Our starting design is a 69-residue minibinder against a bacterial thioesterase.

Target: MEPFEQTIEVTEAHLDELQHVNNVQYLQWVQDIAGAHWQSLIAGKTEAFGLWVVRSHHIEYKRQAKLGDSLRVATHVELTAGFMSERKVRFYLVDSTTLVAQCSTQWCYLDPTTQKLLRIPETIHRLFA

Starting binder: MEERTITLKELREIARRHGAERAAESLFSGLFKDDAPVIVTVDREDGTKSLTLEQSEETIEKQLREAAQ

A model of the two together, with the target as the first chain:
């Protein structure tokens, strides 16, 4: 599957006191693009899906981004097994292979009513394939 | 390498103090309570900083352990 991509413009609201993108801000973007990708995969489908919740993030900061930078953000699901999926998100300077940050996120699949883990069904495995 | 455990409320307060208000509200699901523990690991190697955040909510962790058998 081709990576799902978005473009983000760095604004003043994203910056820390050193005029670089706040490290925690990247995690908001990670969760935003994961949600957008999931919604794109389930668009038009009528079945009831569980809820994805984050178990962990691991993020590496390779370069600083600053006011006026445009970032190309790309995501894909790397592995899906049992109750969990691993999602990769990478941030690049736009029109470049220059890596700004990369994140691996472990997501759990669960029933929001019971808060019980759900085994990821084959239909979802095929959506991520 | 530096590791500590804080509450989700504390993590959100830290994000707010650094101007990341939207991140403070969106980190981890609203299903987790304010006192849910988050393990925070900060590492630096060759100028590269990494951050690991892991929720250790007991209900979820118990289910994962039981499923692993």
């Amino acid at each position: 599957m081709e990576p799902f991509e978005q473009t983000i413009e760095v604004t003043e609201a994203h910056l820390d006191e050193l005029q670089h993108v706040n490290n925690v801000q990247y995690l908001q973007w990670v969760q935003d693009i994961a949600g957008a990708h999931w919604q794109s995969l389930i668009a038009g489908k009528t079945e009831a899906f569980g809820l994805w919740v984050v178990r962990s993030h691991h993020i590496e900061y390779k370069r600083q981004a600053k006011l006026g930078d445009s970032l190309r953000v790309a995501t894909h699901v790397e592995l899906t097994a049992g109750f969990m999926s691993e999602r990769k998100v990478r941030f690049y300077l736009v029109d470049s292979t220059t890596l700004v940050a990369q994140c691996s996120t472990q997501w759990c699949y669960l029933d929001p009513t019971t808060q019980k883990l759900l085994r990821i069904p084959e239909t979802i495995h095929r959506l991520f394939a | 390498m530096e590791e500590r455990t804080i509450t989700l409320k504390e993590l959100r307060e830290i994000a707010r103090r650094h101007g990341a208000e939207r991140a403070a509200e969106s980190l981890f699901s609203g299903l987790f309570k304010d006192d849910a523990p988050v393990i925070v690991t900060v590492d630096r190697e060759d100028g590269t900083k990494s951050l690991t955040l892991e929720q250790s909510e007991e209900t979820i962790e118990k289910q994962l352990r039981e499923a692993a058998q």

Nothing here comes from a binding experiment; every structure and effect is a prediction.

The binder lays its third strand alongside a target strand, with Lys49, Leu51, Leu53 and Gln55 making backbone hydrogen bonds to the target's Tyr61, Ile59, His57 and Arg55. Its second helix and nearby loops meet the target's helical residues Val24, Leu27, Gln28 and Gln31. Its third helix rests against the target's Arg55, Phe83 and Leu117.

Mutations are always in the binder, and each mutant is compared with the parent, the best design so far.

## Mutant 1

Leu53Gln with Glu61Lys sharply decreases predicted affinity. In the parent, Leu53 touches target Leu27, and Glu61 forms a salt bridge with target Arg55. The mutant cannot be placed reliably, so we can only infer the cost of a lost hydrophobic contact and a reversed charge.

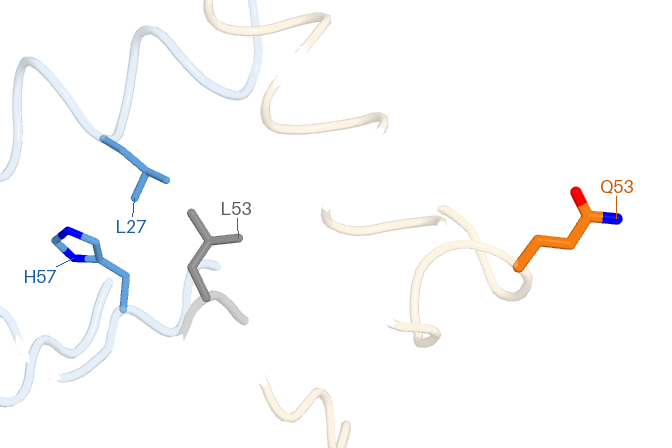
Leu53Gln overlaid on the parent's pose near target Leu27 and His57, with the old side chain gray, the new one orange and target residues blue. In every panel, a dashed line is a polar contact in that particular model; some don't hold up in repeat predictions, and the text doesn't count them.

## Mutant 2

His18Tyr with Gln55Met is expected to enhance affinity. Tyr18 keeps the backbone hydrogen bond to target Asn22, and Met55 stays paired with target Arg55, adding another hydrogen bond involving the backbone. Binder Ile60 and Leu64 gain contacts with target Arg55 and Leu110, perhaps outweighing the loss of Glu61's salt bridge. Both mutations enter the parent.

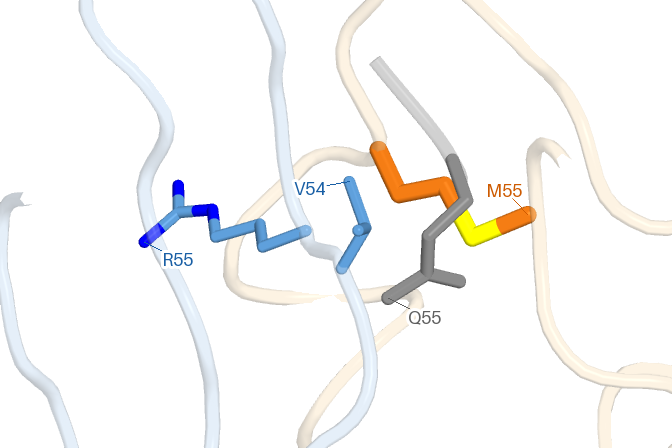
Gln55Met beside target Val54 and Arg55.

## Mutant 3

With Leu51Ile and Ile60Ala, predicted affinity decreases steeply. Ile51 remains paired with target Ile59 and reaches target Tyr61, but Ala60 only grazes target Arg55, where isoleucine rested. That smaller side chain may matter, as may binder Tyr18 losing its hydrogen bond.

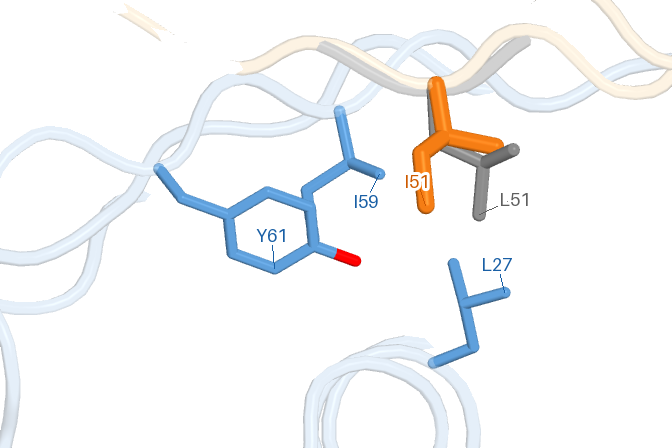
Leu51Ile among target Leu27, Ile59 and Tyr61.

## Mutant 4

Leu51His and Leu53Thr are expected to reduce affinity greatly. No dependable binding arrangement emerges. These leucines paired with target Ile59 and His57, and more polar replacements probably suit the hydrophobic surface around target Leu27 poorly.

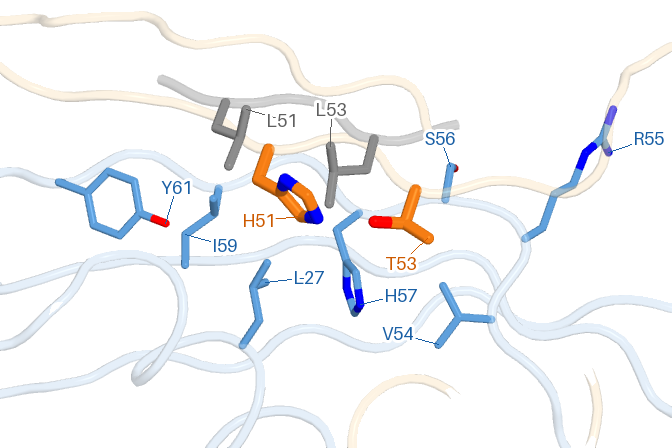
Leu51His and Leu53Thr with target Leu27 and the strand including His57 and Ile59.

## Mutant 5

Predicted affinity decreases with Ile60Trp and Ala67Thr. Tryptophan keeps the contact with target Arg55 and adds Cys108, while Thr67 reaches target Leu117, where alanine had no steady partner. These gains leave the decline unexplained.

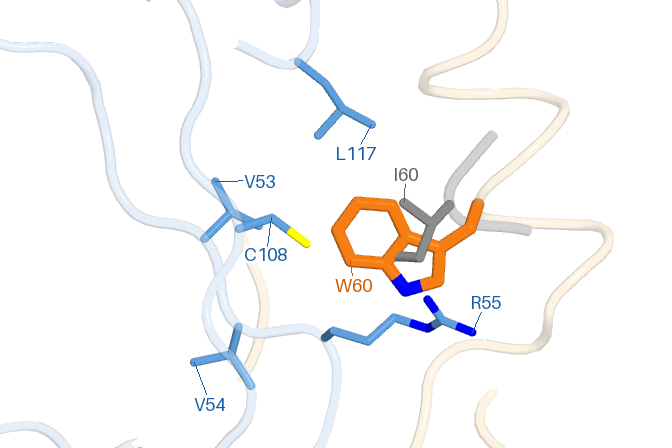
Ile60Trp near target Arg55, Cys108 and Leu117.

## Mutant 6

Leu53Gln, now with Glu66Met, is expected to reduce affinity severely. Gln53 still pairs with target His57 but loses the contact with target Leu27. Position 66 has no steady partner before or after, so suspicion falls on the missing leucine.

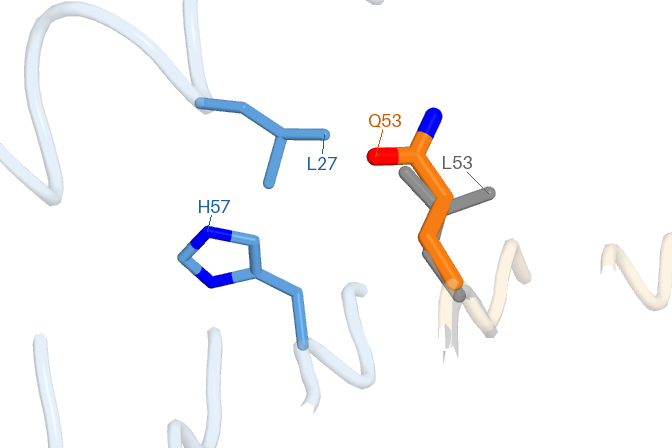
Leu53Gln beside target Leu27 and His57.

## Mutant 7

Ala23Tyr plus Leu53Tyr decreases predicted affinity. Where alanine met only target Gln28, Tyr23 also spreads across target Val24, Leu27, Gln31 and His57. Tyr53 preserves leucine's contacts, but the binder's own Leu27 loses hold of the target's Leu27. Two large rings may crowd this patch.

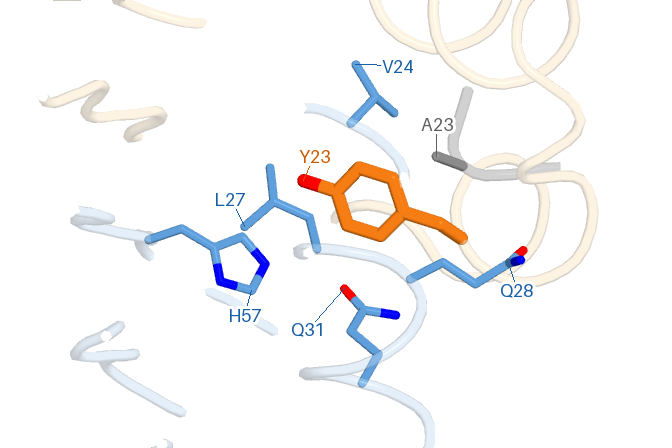
Ala23Tyr against target Val24, Leu27, Gln28, Gln31 and His57.

## Mutant 8

For Thr52Ser with Ile60Lys, we see a large decrease in predicted affinity. Serine retains the hydrogen bond to target His58, and lysine still lies against target Arg55. That puts two positive groups near each other, a plausible cost, and binder Met55 loses its extra hydrogen bond.

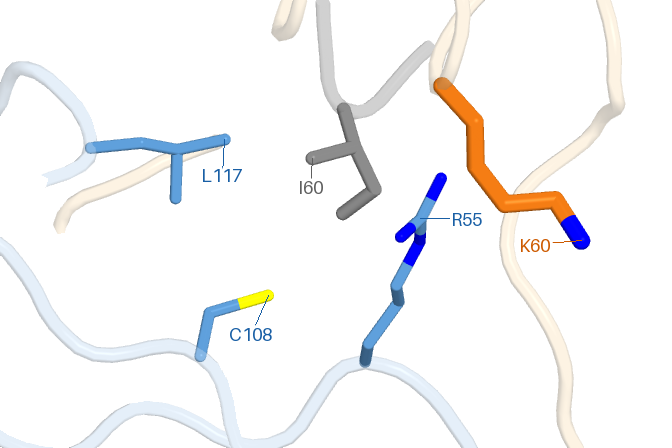
Ile60Lys near target Arg55, Cys108 and Leu117.

## Mutant 9

Thr52Val and Glu57His are expected to reduce affinity substantially. Valine has threonine's shape without the hydroxyl, so it touches target His58 but gives up the hydrogen bond. His57 of the binder finds no steady partner, whereas glutamate brushed target Arg55. Binder Ile60 also loses its contact with that arginine.

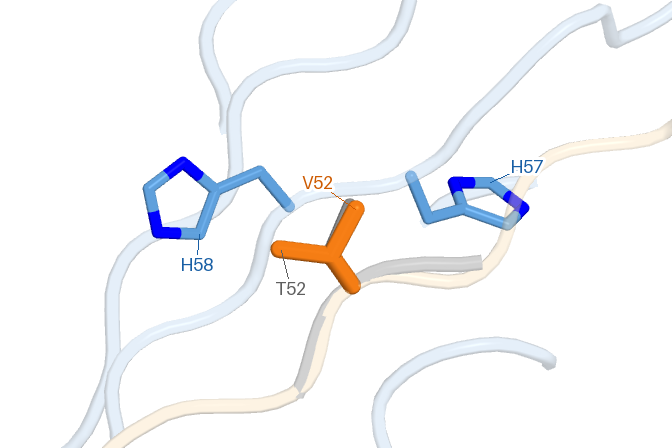
Thr52Val beside target His57 and His58.

## Mutant 10

Leu31Ile with Met55Asn decreases predicted affinity. Ile31 adds target Leu110 to the existing Gln115 contact, and Asn55 keeps methionine's hydrogen bonds. The cost may lie nearby, where binder Phe28 lets go of target Val54 and Arg55.

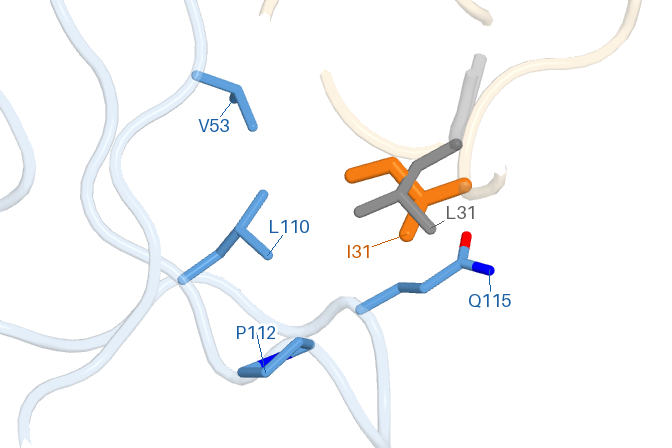
Leu31Ile near target Val53, Leu110, Pro112 and Gln115.

## Mutant 11

Leu53Asp with Ile60Glu brings a steep decrease in predicted affinity, and the binder's placement becomes uncertain. Both hydrophobic contacts are replaced by charges. Glutamate might complement target Arg55, but aspartate beside target Leu27 would probably be costly to strip of water.

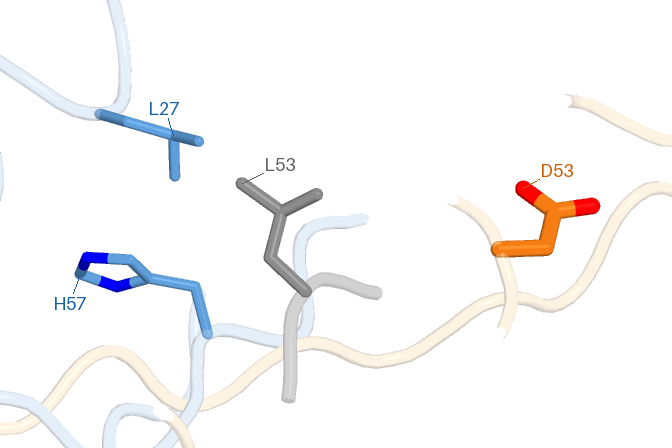
Leu53Asp overlaid on the parent's pose near target Leu27 and His57.

## Mutant 12

With Lys49Arg and Ser50Thr, predicted affinity increases. Arg49 keeps the backbone pairing with target Tyr61. Serine touched target Glu60, and threonine covers His58 too; its branched side chain also tends to favor strands. Binder Glu57 and Glu61 pick up target Phe83 and Leu117. We cannot separate the two mutations' effects, and both carry forward.

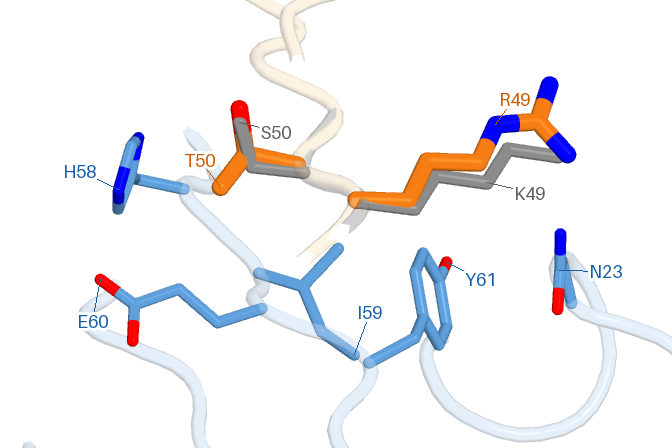
Lys49Arg and Ser50Thr along target His58, Ile59, Glu60 and Tyr61, with Asn23.

## Mutant 13

Ser26Thr with Leu31Pro is expected to reduce affinity. Thr26 trades serine's hydrogen bond to target Gln28 for another to Gln31, and proline settles against target Gln115, which leucine only skimmed. The binder's third helix loses the new Phe83 and Leu117 contacts, which may contribute.

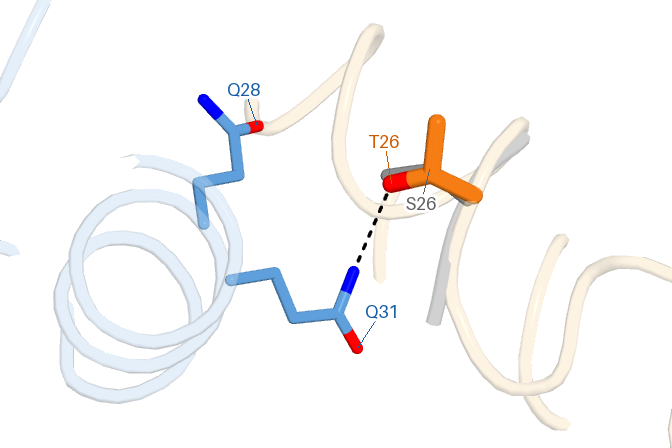
Ser26Thr beside target Gln28 and Gln31.

## Mutant 14

Predicted affinity decreases sharply for Leu53Ser with Ser56Lys. Ser53 maintains the pairing with target His57 but offers little hydrophobic surface, and binder Leu51 loses its packing against target Ile59. Lys56 puts a positive charge close to target Arg55, which serine hardly reached, so repulsion is also plausible.

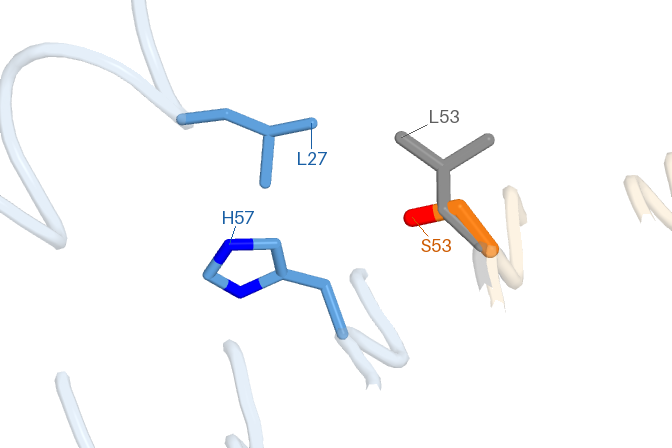
Leu53Ser near target Leu27 and His57.

## Mutant 15

Leu27Phe and Phe28Tyr are expected to reduce affinity. Tyr28 keeps its contacts with target Val54 and Arg55 and adds a hydrogen bond to the arginine's backbone. Phe27, however, leaves target Leu27 for Gln31, perhaps a poor exchange of a hydrophobic partner for a polar one.

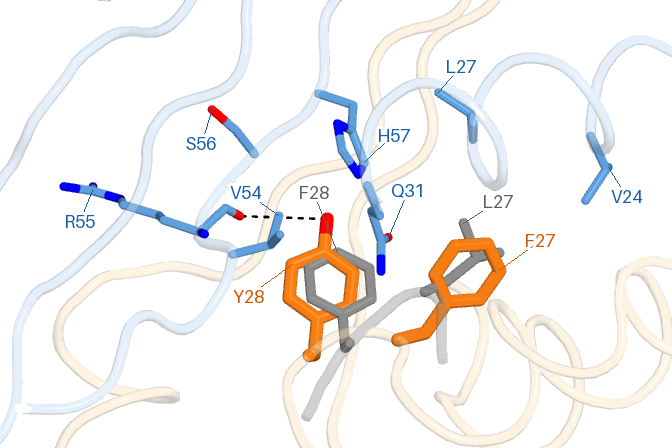
Leu27Phe and Phe28Tyr among target Val24, Leu27, Gln31 and Val54 through His57.

## Mutant 16

Phe28Leu with Leu51Trp greatly decreases predicted affinity. Leu28 no longer holds target Val54 and Arg55. Trp51 stays paired with target Ile59, but its packing shifts from that residue to Asn23, Val24 and Tyr61. Either the missing ring or the added bulk could be responsible.

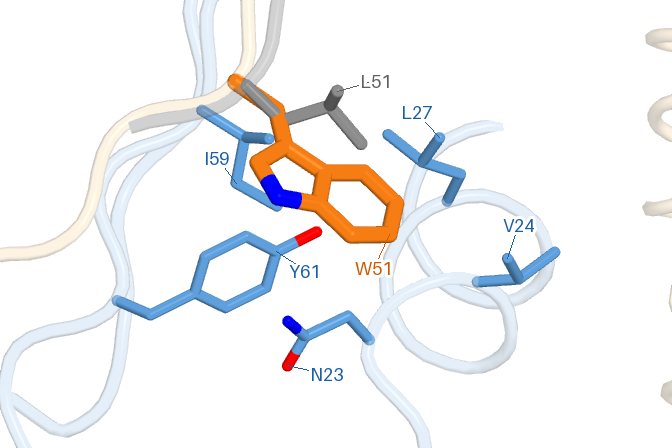
Leu51Trp among target Asn23, Val24, Leu27, Ile59 and Tyr61.

## Mutant 17

Arg22His and Leu31His are expected to reduce affinity by a wide margin. His22 still touches target Gln28 but loses arginine's salt bridge to target Asp32, probably because it is shorter and mostly uncharged. His31 makes fuller contact than leucine, with target Val53 and Gln115, apparently without compensating.

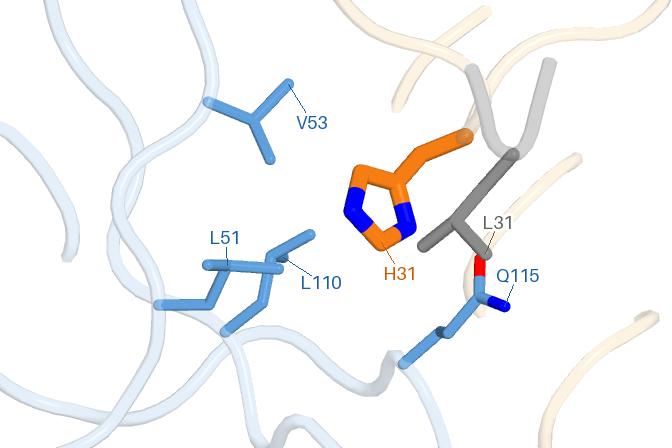
Leu31His near target Leu51, Val53, Leu110 and Gln115.

## Mutant 18

With Thr50Asn and Glu61Ala, predicted affinity decreases. Asn50 still meets target His58 and Glu60, though asparagine is generally less suited to strands. Ala61 loses glutamate's contact with target Leu117, and binder Glu57 loses target Phe83.

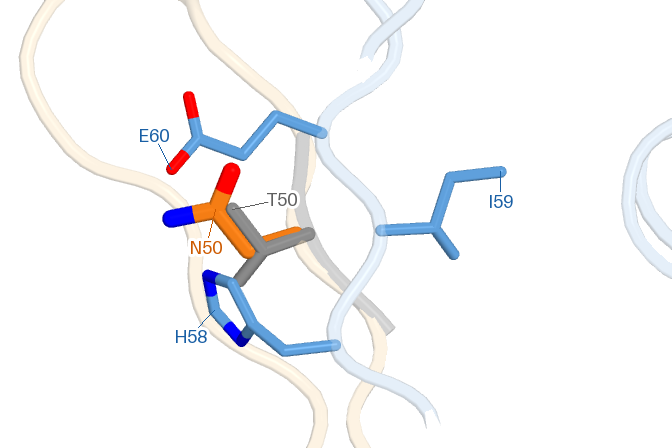
Thr50Asn against target His58, Ile59 and Glu60.

## Mutant 19

Leu31Pro with Glu57Ile is expected to enhance affinity. Proline, like leucine, only brushes target Gln115. Isoleucine keeps glutamate's contact with target Phe83 and adds Arg55, plausibly fitting the aromatic ring and the arginine's hydrocarbon stem better. That makes Ile57 the likelier contributor, though neither mutation is tested alone. Both are kept.

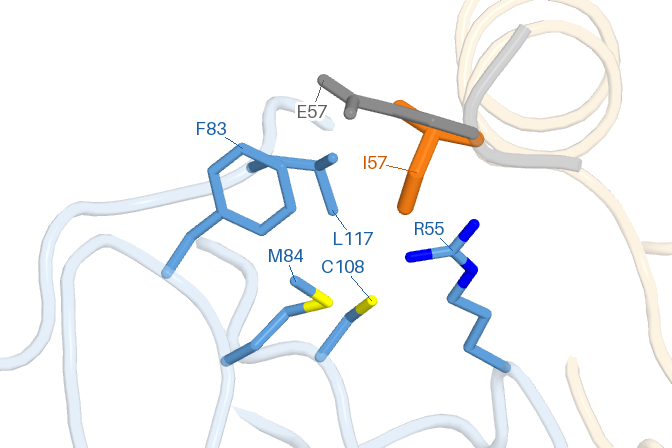
Glu57Ile among target Arg55, Phe83, Met84, Cys108 and Leu117.

## The final design

Mutant 19 is the best overall, with predicted affinity far above the start and a confidently modelled interface. It carries His18Tyr, Leu31Pro, Lys49Arg, Ser50Thr, Gln55Met and Glu57Ile.

Final binder: MEERTITLKELREIARRYGAERAAESLFSGPFKDDAPVIVTVDREDGTRTLTLEMSIETIEKQLREAAQ

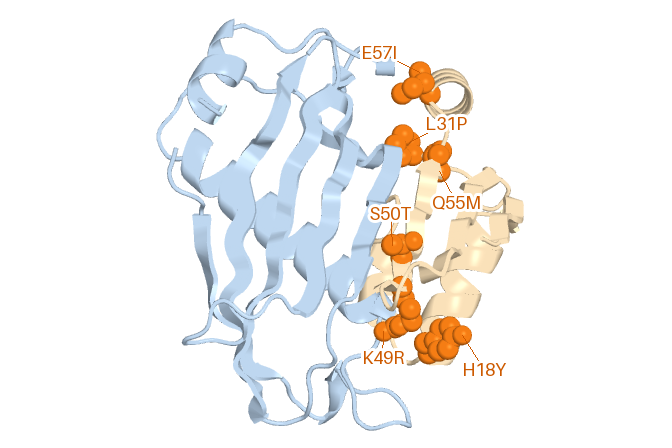
The final complex, with the target pale blue, the binder pale orange and side chains that differ from the start as orange spheres.

## What this target wants

Because the mutations come in pairs, preferences at single positions are inferences. The predictions favor a binder strand paired with target Arg55 through Tyr61, using Arg49, Leu51, Leu53 and Met55. Every mutant replacing either leucine has lower predicted affinity, sharply so when the replacement at 53 is a small polar residue, glutamine or aspartate. Between these, threonines suit binder positions 50 and 52, one packing on target His58 and Glu60, the other hydrogen bonding to His58.

On one flank, the predictions favor binder Leu27 against target Leu27, Phe28 against target Val54, Ser26 bonding to target Gln28 and Gln31, and Arg22 reaching target Asp32. On the other, they favor medium-sized hydrophobic side chains: binder Ile57 and Ile60 around target Arg55, with Ile57 also on Phe83, and Leu64 against target Leu110 and Leu117.

They argue against lysine near target Arg55, polar replacements for the strand's leucines, and bulky rings that add contacts without improving predicted affinity.